# Tuning a nanobody against a carboxymuconolactone decarboxylase-like protein

The target is a bacterial carboxymuconolactone decarboxylase-like domain-containing protein: MSDTPDVAYLPDIYLGIRDRYPQVADALDGLGRAGEQAGPLDEREQRLTTLGIAVGALAKGAVRSNVRKALGVGCTAEEIRHVAVLAITTAGFPSAVAAMGWIDDVLAEEA

The starting binder is a nanobody, numbered sequentially along its chain: QVQLQESGGGLVQPGGSLRLSCAASGFIFSSNWMSWVRQAPEKGLEWVSTINRDGDETYYKDSVKGRFTVSRDNAKNTLYLQMNSLKPEDAAQYYCARDGFDDPDVGFHGIDLRGQGTQVTVSS

A model of the two together, with the target as the first chain:
């Protein structure tokens, strides 16, 4: 299954930055690794946490990406949907519903 | 736990070919974009190539376009890099990695290196 088809040229932009500015890309990769290694959360816990942050920020692209990343480390659809349910009382019902829609779309695409 | 194991490196003459492999385990390989990166002595990590989840979109740094081909076999959890027309500047330790990019609106969690890499040496 192809990723977001209406933004196909954006992988080129991102990867072009890695090609043209390798020191910046290397520094950003290092920062990401340092963040992931800074504390005791395992990869599953980190993916569900970052999904929750994306849901709270109502960032559609980040929500979609973090659902795929969570699936990629073995999180279940039930666990992933539960993150949006927790947003009902923490980020608000309209935000949680929007995020649930995005989550359900990705889960359907990955099935 | 996530594991990536690179293999297939070796010594080759300029103009020669090598095929690198990367065996993946501990995660759902087919749900991840994958990248090849390399590191020459006293240099930082250099991005080489990226492939999407299904393998139908491939991306290359400019200096390797037309010479390198990335591919994947999701049934075998394996990533490949076919390197043709090798040049001395391609000599490096090559690593495969999960690429954190899968939507352009996402922030950076870029290349996730887990393996020891495989050495490519091009005699000059």
């Amino acid at each position: 299954m192809s990723d977001t088809p209406d933004v196909a040229y954006l992988p080129d932009i991102y990867l072009g930055i890695r090609d043209r500015y390798p020191q910046v890309a290397d520094a950003l990769d290092g920062l990401g690794r340092a963040g992931e290694q800074a504390g005791p959360l395992d990869e599953r816990e980190q993916r569900l946490t970052t999904l929750g942050i994306a849901v709270g920020a109502l960032a559609k692209g980040a929500v979609r990406s973090n659902v795929r990343k969570a699936l990629g480390v073995g999180c279940t659809a039930e666990e992933i949907r539960h993150v949006a349910v927790l947003a009902i009382t923490t980020a608000g019902f309209p935000s949680a519903v929007a995020a649930m829609g995005w989550i359900d779309d990705v889960l359907a695409e990955e099935a | 736990q996530v594991q990536l194991q690179e293999s297939g490196g070796g010594l080759v003459q300029p103009g020669g070919s090598l095929r690198l492999s990367c065996a993946a385990s501990g995660f759902i390989f087919s749900s991840n974009w994958m990248s090849w990166v390399r590191q020459a002595p006293e240099k930082g990590l250099e991005w080489v190539s990226t492939i999407n989840r299904d393998g139908d979109e491939t991306y290359y740094k400019d200096s390797v376009k037309g010479r390198f081909t990335v591919s994947r076999d999701n049934a075998k959890n394996t990533l490949y890099l076919q390197m043709n027309s090798l040049k001395p500047e391609d000599a490096a330790q090559y690593y495969c990695a999960r690429d954190g990019f899968d939507d352009p609106d996402v922030g950076f969690h870029g290349i996730d290196l887990r393996g020891q890499g495989t050495q490519v040496t091009v005699s000059s």

The site is largely helical. The binder's framework and CDR2 loop lie against target Pro11, Leu15 and Asp19, while CDR1 meets target Gly72. CDR3 spans target Tyr14 and a basic stretch around Arg68 and Lys69.

All structures and effects here come from computational prediction, not measurement. Each mutant is built on, and compared with, the best design so far, called the incumbent. Mutations always refer to the binder.

1. What does W33F+D102H do? Trp33 rests on target Pro11, while Asp102 hydrogen-bonds to target Ser65 and forms a salt bridge with Arg68. Result: Computed binding goes down. The model finds no reliable pose; a smaller ring, the lost charge or both could be responsible.

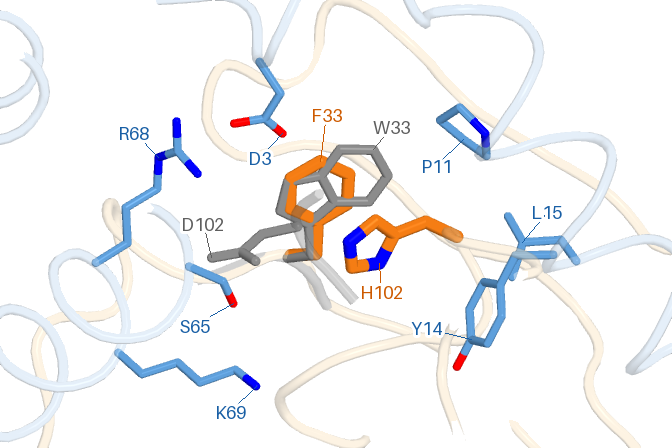
W33F+D102H overlaid on the incumbent's pose, with old side chains gray, new ones orange and target residues, including Pro11 and Arg68, blue. Only one of the repeated predictions is pictured each time, with dashes for its possible hydrogen bonds; a bond that most other predictions lack is treated as absent in the text.

2. How does I28T+S31D+W33Y fare? Ile28 contacts target Leu71 and Gly72, Ser31 grazes target Arg68 and Glu110, and Trp33 meets target Pro11. Result: The modelled interaction gets weaker. Placement is too uncertain to blame any one mutation.

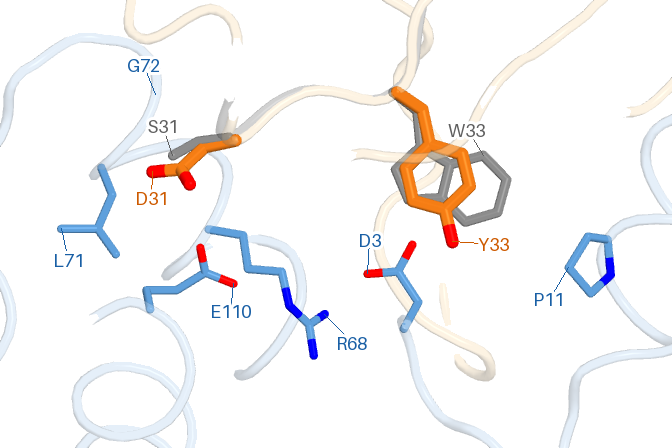
S31D and W33Y on the incumbent's pose, near target Pro11, Arg68 and Glu110.

3. What about N32S? Asn32 only brushes target Gly72. Result: Computed binding is about the same, and the incumbent stays. Ser32 makes no lasting contact, suggesting that a small polar side chain contributes little here.

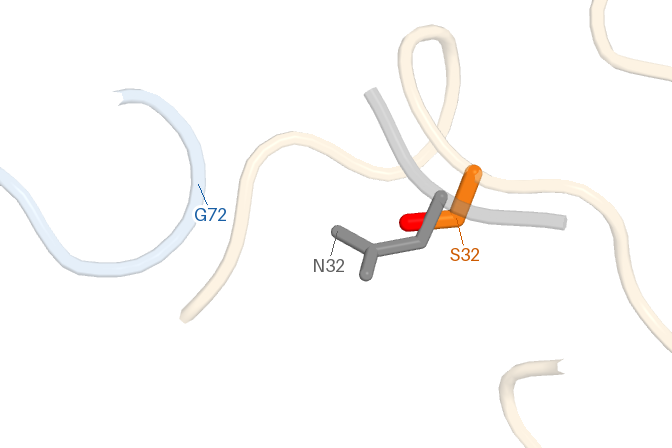
N32S beside target Gly72.

4. What happens with W33S alone? It removes the large ring lying on target Pro11. Result: The mutant is less likely to bind, by the model, and has no dependable pose. Aromatic rings stack well on proline, and serine probably cannot replace that surface.

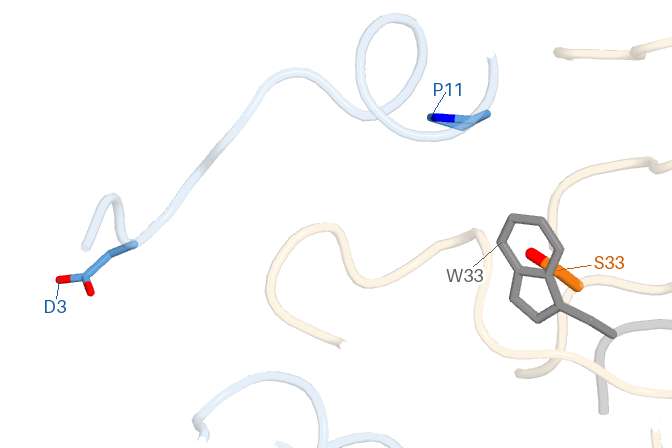
W33S with target Asp3 and Pro11.

5. How does D99V+F101E compare? Asp99 hydrogen-bonds to target Tyr14, and Phe101 nestles against target Pro11 and Tyr14. Result: The pair is predicted to diminish binding. No clear pose emerges, but losing a hydrogen bond and putting charge on a nonpolar patch are both plausible costs.

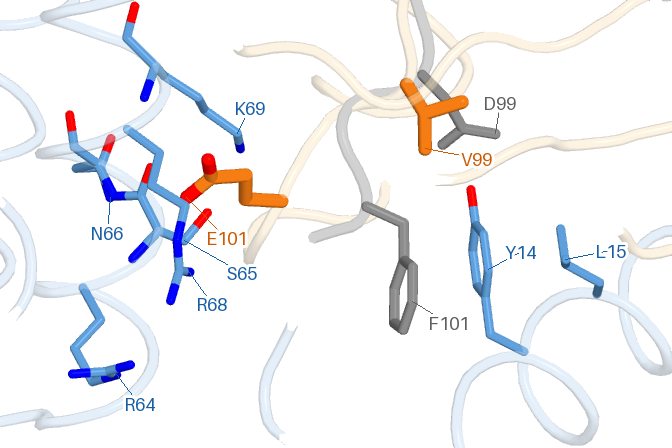
D99V+F101E on the incumbent's pose, with target Tyr14, Arg68 and Lys69.

6. What does F27Y+W33S+Y59A do? Phe27 touches target Gly72, Trp33 covers target Pro11, and Tyr59 spans target Pro11, Asp12 and Leu15. Result: Computed binding goes down, with no trustworthy placement. W33S is unfavorable alone, so the other two cannot be judged.

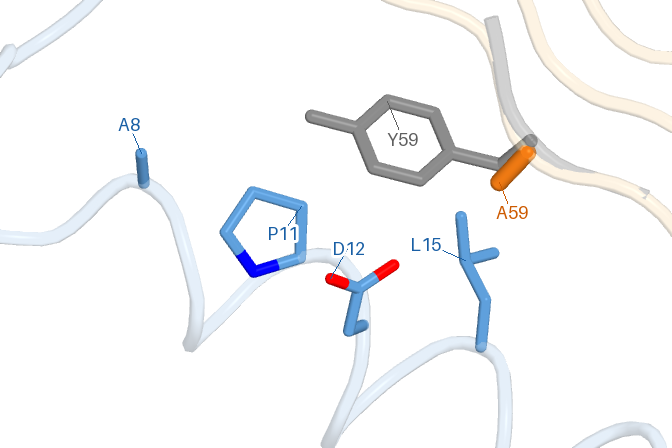
Y59A on the incumbent's pose, near target Pro11, Asp12 and Leu15.

7. What about G107Y? Gly107, in CDR3, has no consistent target contact. Result: Computed binding goes up, and this mutant becomes the incumbent. Tyr107 lies against target Ala59 and Ala62, probably covering nonpolar surface that glycine cannot reach.

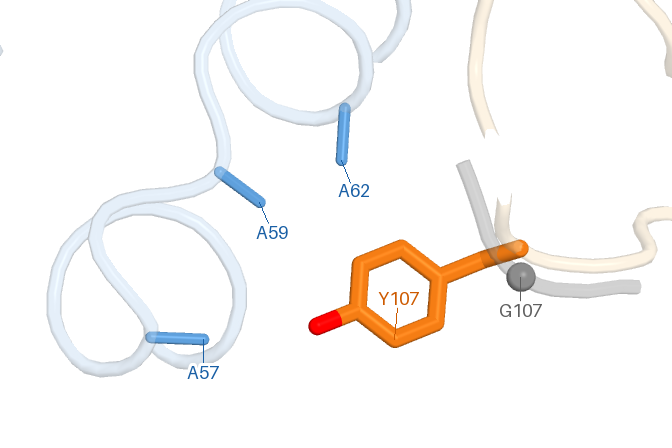
G107Y with target Ala57, Ala59 and Ala62.

8. How does G100W+D102W fare? The Gly100 backbone hydrogen-bonds to target Lys69, and Asp102 engages target Ser65 and Arg68. Result: The modelled interaction gets much weaker. The pose is unresolved; two bulky rings may crowd the loop while also costing it a salt bridge.

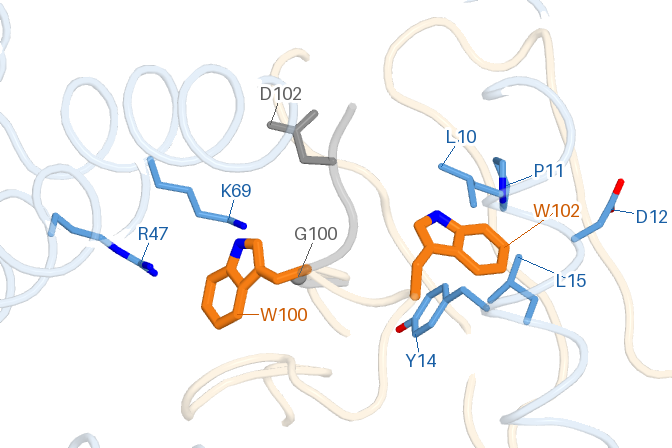
G100W+D102W on the incumbent's pose, with target Pro11, Tyr14 and Lys69.

9. What happens with N32F+R53Y+F108W? Asn32 has no stable partner, Arg53 sits against the like-charged target Arg68, and Phe108 touches target Tyr14, Leu28 and Asp29. Result: The trio is predicted to boost binding and is carried forward. Phe32 rests on target Lys69 and Gly72, and Tyr53 hydrogen-bonds to target Arg68. Trp108 spreads across target Tyr14, Ile17, Arg18, Ala25 and Leu28 and hydrogen-bonds to Asp29. Broader packing probably helps, though no single mutation can take the credit.

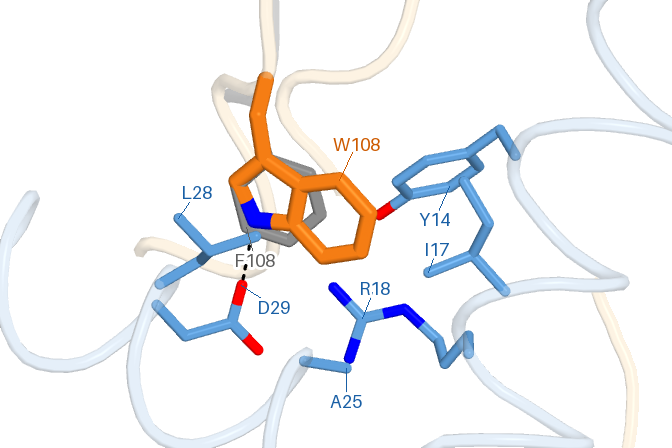
F108W among target Tyr14, Ile17, Arg18, Ala25, Leu28 and Asp29.

10. What does D102F do? Asp102 touches target Ser65 and pairs with target Arg68. Result: Computed binding goes down sharply. Phe102 contacts target Pro11 and Tyr14 instead, which apparently cannot make up for the lost salt bridge.

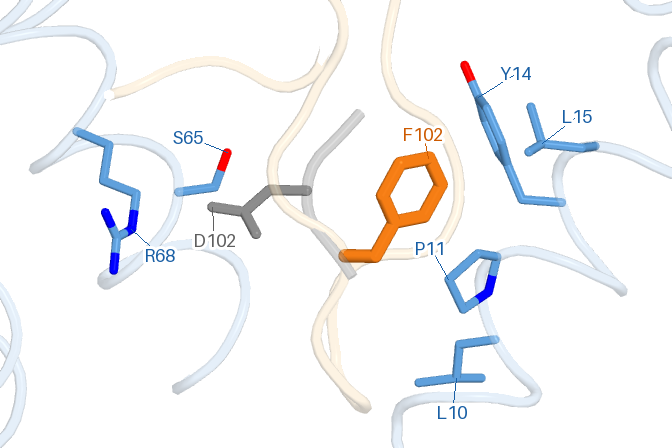
D102F with target Pro11, Tyr14, Ser65 and Arg68.

11. How does R98Y compare? Arg98 forms a salt bridge with target Glu43, close to target Arg47. Result: By the model, this mutant is far less likely to bind. Tyr98 merely grazes target Val73, and binder Asp99 loses its hydrogen bond to target Tyr14. The charge pair seems to outweigh any repulsion from Arg47.

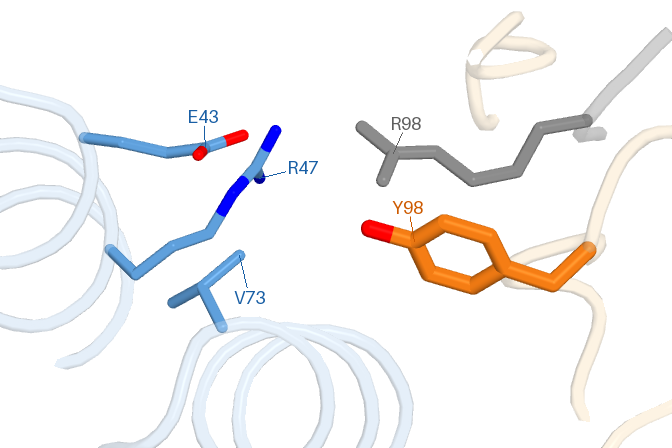
R98Y with target Glu43, Arg47 and Val73.

12. What about Y53R+P104D? Tyr53 hydrogen-bonds to target Arg68, and Pro104 leans on target Gly61. Result: The modelled interaction gets much stronger, giving a new incumbent. Asp104 keeps the Gly61 contact and forms salt bridges with target Arg64 and Arg68, while the restored Arg53 again faces a like charge. The acid is the likelier contributor, although neither mutation is tested alone.

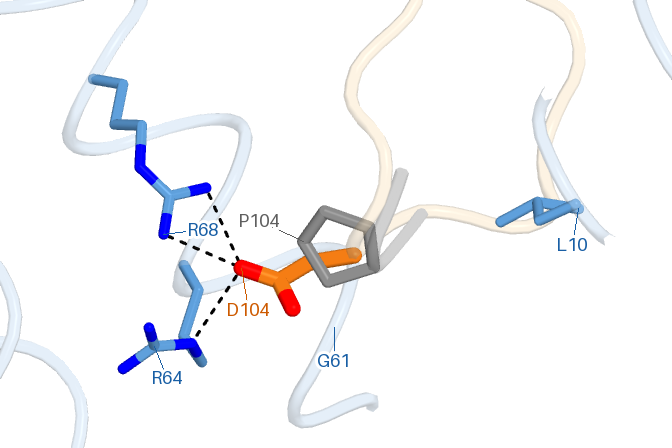
P104D with target Gly61, Arg64 and Arg68.

13. What does D104E do? Asp104 touches target Gly61 and bridges target Arg64 and Arg68. Result: Predicted binding is essentially unchanged, so Asp104 stays. Glu104 keeps both salt bridges, suggesting that charge matters more than length here.

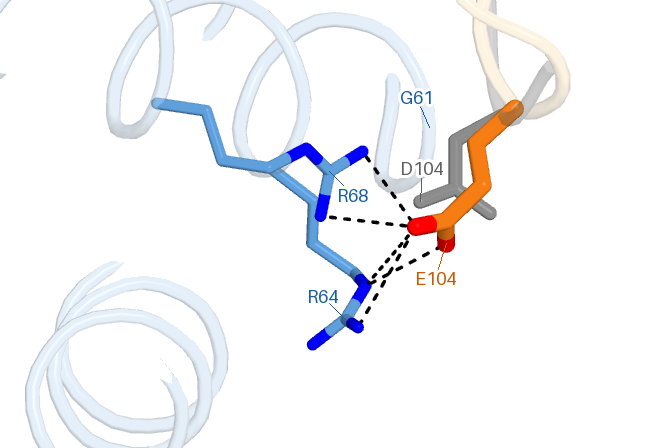
D104E with target Gly61, Arg64 and Arg68.

14. How does S31Y+D99R+D104S fare? Ser31 skims target Arg68 and Gly72, Asp99 hydrogen-bonds to target Tyr14, and Asp104 pairs with target Arg64 and Arg68. Result: Computed binding goes down steeply, leaving no convincing pose. Removing two acids and adding an arginine probably suits this basic surface poorly.

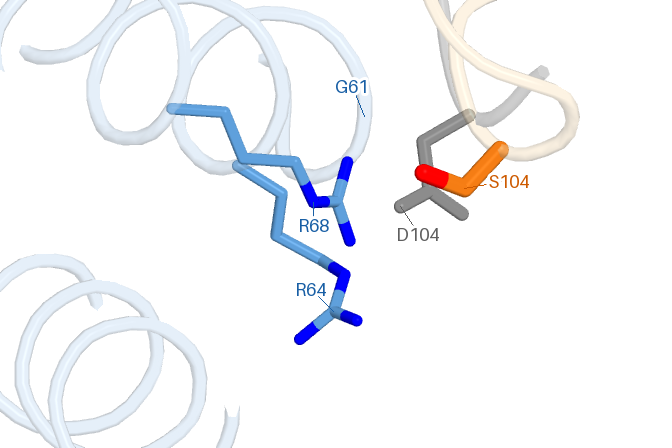
D104S on the incumbent's pose, near target Gly61, Arg64 and Arg68.

15. What happens with W33R+R53W+G110V? Trp33 covers target Pro11, Arg53 lies near target Arg68, and Gly110 lightly touches target Tyr14, Arg18 and Asp29. Result: The set is predicted to diminish binding greatly. Neither Arg33 nor Trp53 holds a contact, while Val110 presses on target Asp29 and Gly32. Lost proline packing and a shifted CDR3 may both contribute.

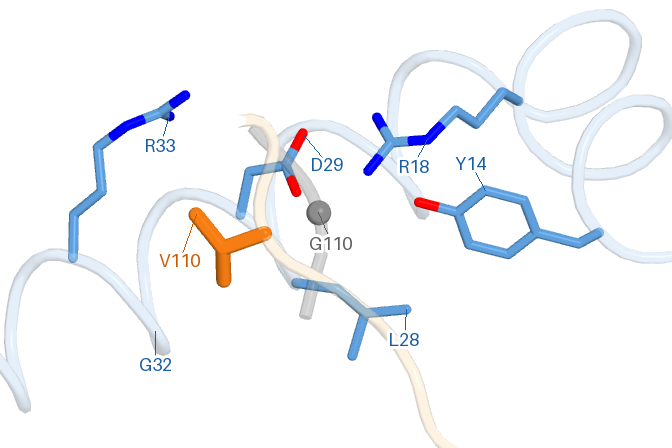
G110V with target Tyr14, Arg18, Asp29 and Gly32.

16. How does I28T+F32Y+F101L compare? Ile28 shares a backbone hydrogen bond with target Gly72, Phe32 meets target Lys69 and Gly72, and Phe101 covers target Leu10, Pro11 and Tyr14. Result: The modelled interaction gets far weaker. Thr28 and Tyr32 still touch Gly72, but the backbone bond and Lys69 packing disappear. Leu101 trades target Leu10 for Leu15, and binder Asp99 lets go of target Tyr14. Several small losses may be adding up.

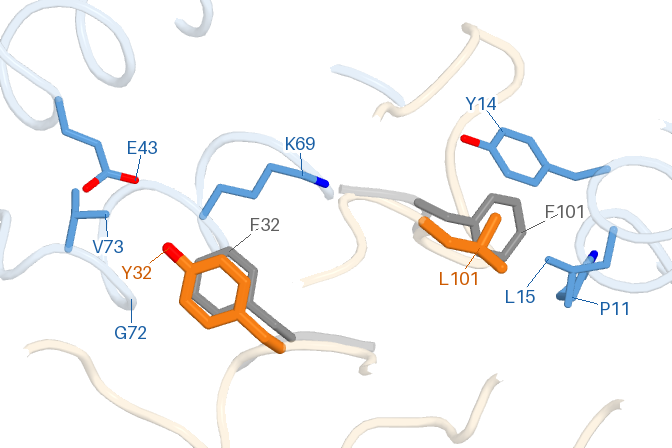
F32Y and F101L with target Pro11, Tyr14, Lys69 and Gly72.

17. What about G110N? Gly110 sits just within reach of target Tyr14, Arg18 and Asp29. Result: Computed binding goes down a long way. Asn110 touches target Gly32, and binder His109 gains a backbone hydrogen bond to target Arg18, so the contacts do not explain the drop. The loop may need glycine's small size or backbone freedom.

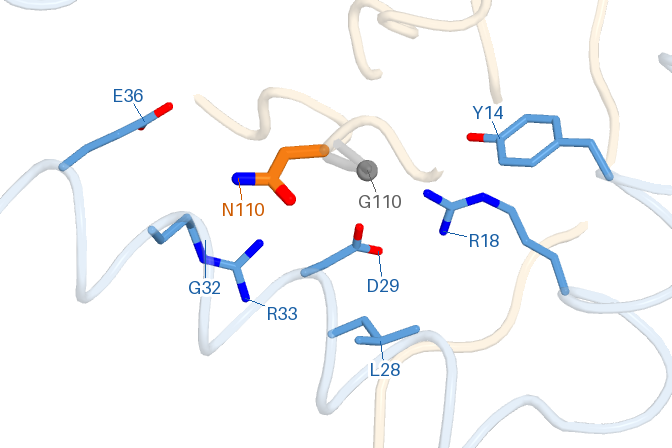
G110N with target Arg18, Asp29 and Gly32.

The best design overall carries N32F+P104D+G107Y+F108W and is predicted to bind far better than the start: QVQLQESGGGLVQPGGSLRLSCAASGFIFSSFWMSWVRQAPEKGLEWVSTINRDGDETYYKDSVKGRFTVSRDNAKNTLYLQMNSLKPEDAAQYYCARDGFDDDDVYWHGIDLRGQGTQVTVSS

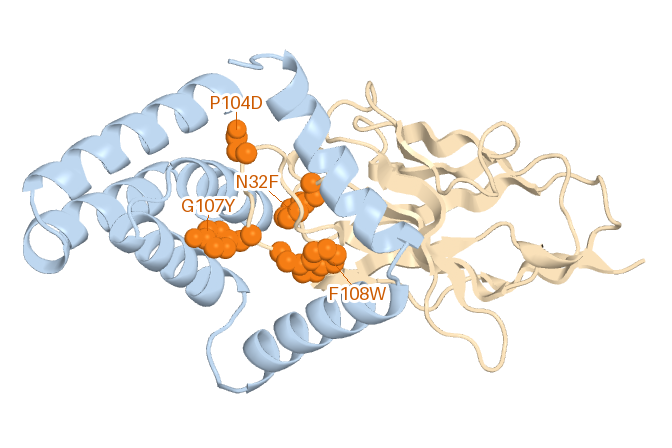
The final complex, with the target pale blue, the binder pale orange and side chains that differ from the start as orange spheres.

What does this target want from a binder? The predictions favor complementary charges in CDR3: Asp102 facing target Arg68, either Asp or Glu at 104 facing target Arg64 and Arg68, and Arg98 paired with target Glu43.

They also favor aromatic packing, most clearly Trp33 on target Pro11 and Tyr107 on target Ala62. Phe32 against target Lys69 and Gly72 looks useful, as do Asp99, Phe101 and Trp108 around target Tyr14, though that evidence comes from combined mutations.

The changes to avoid, by the model, are stripping the ring from binder position 33, trading the charges at 98 or 102 for aromatic bulk, and adding a side chain at Gly110.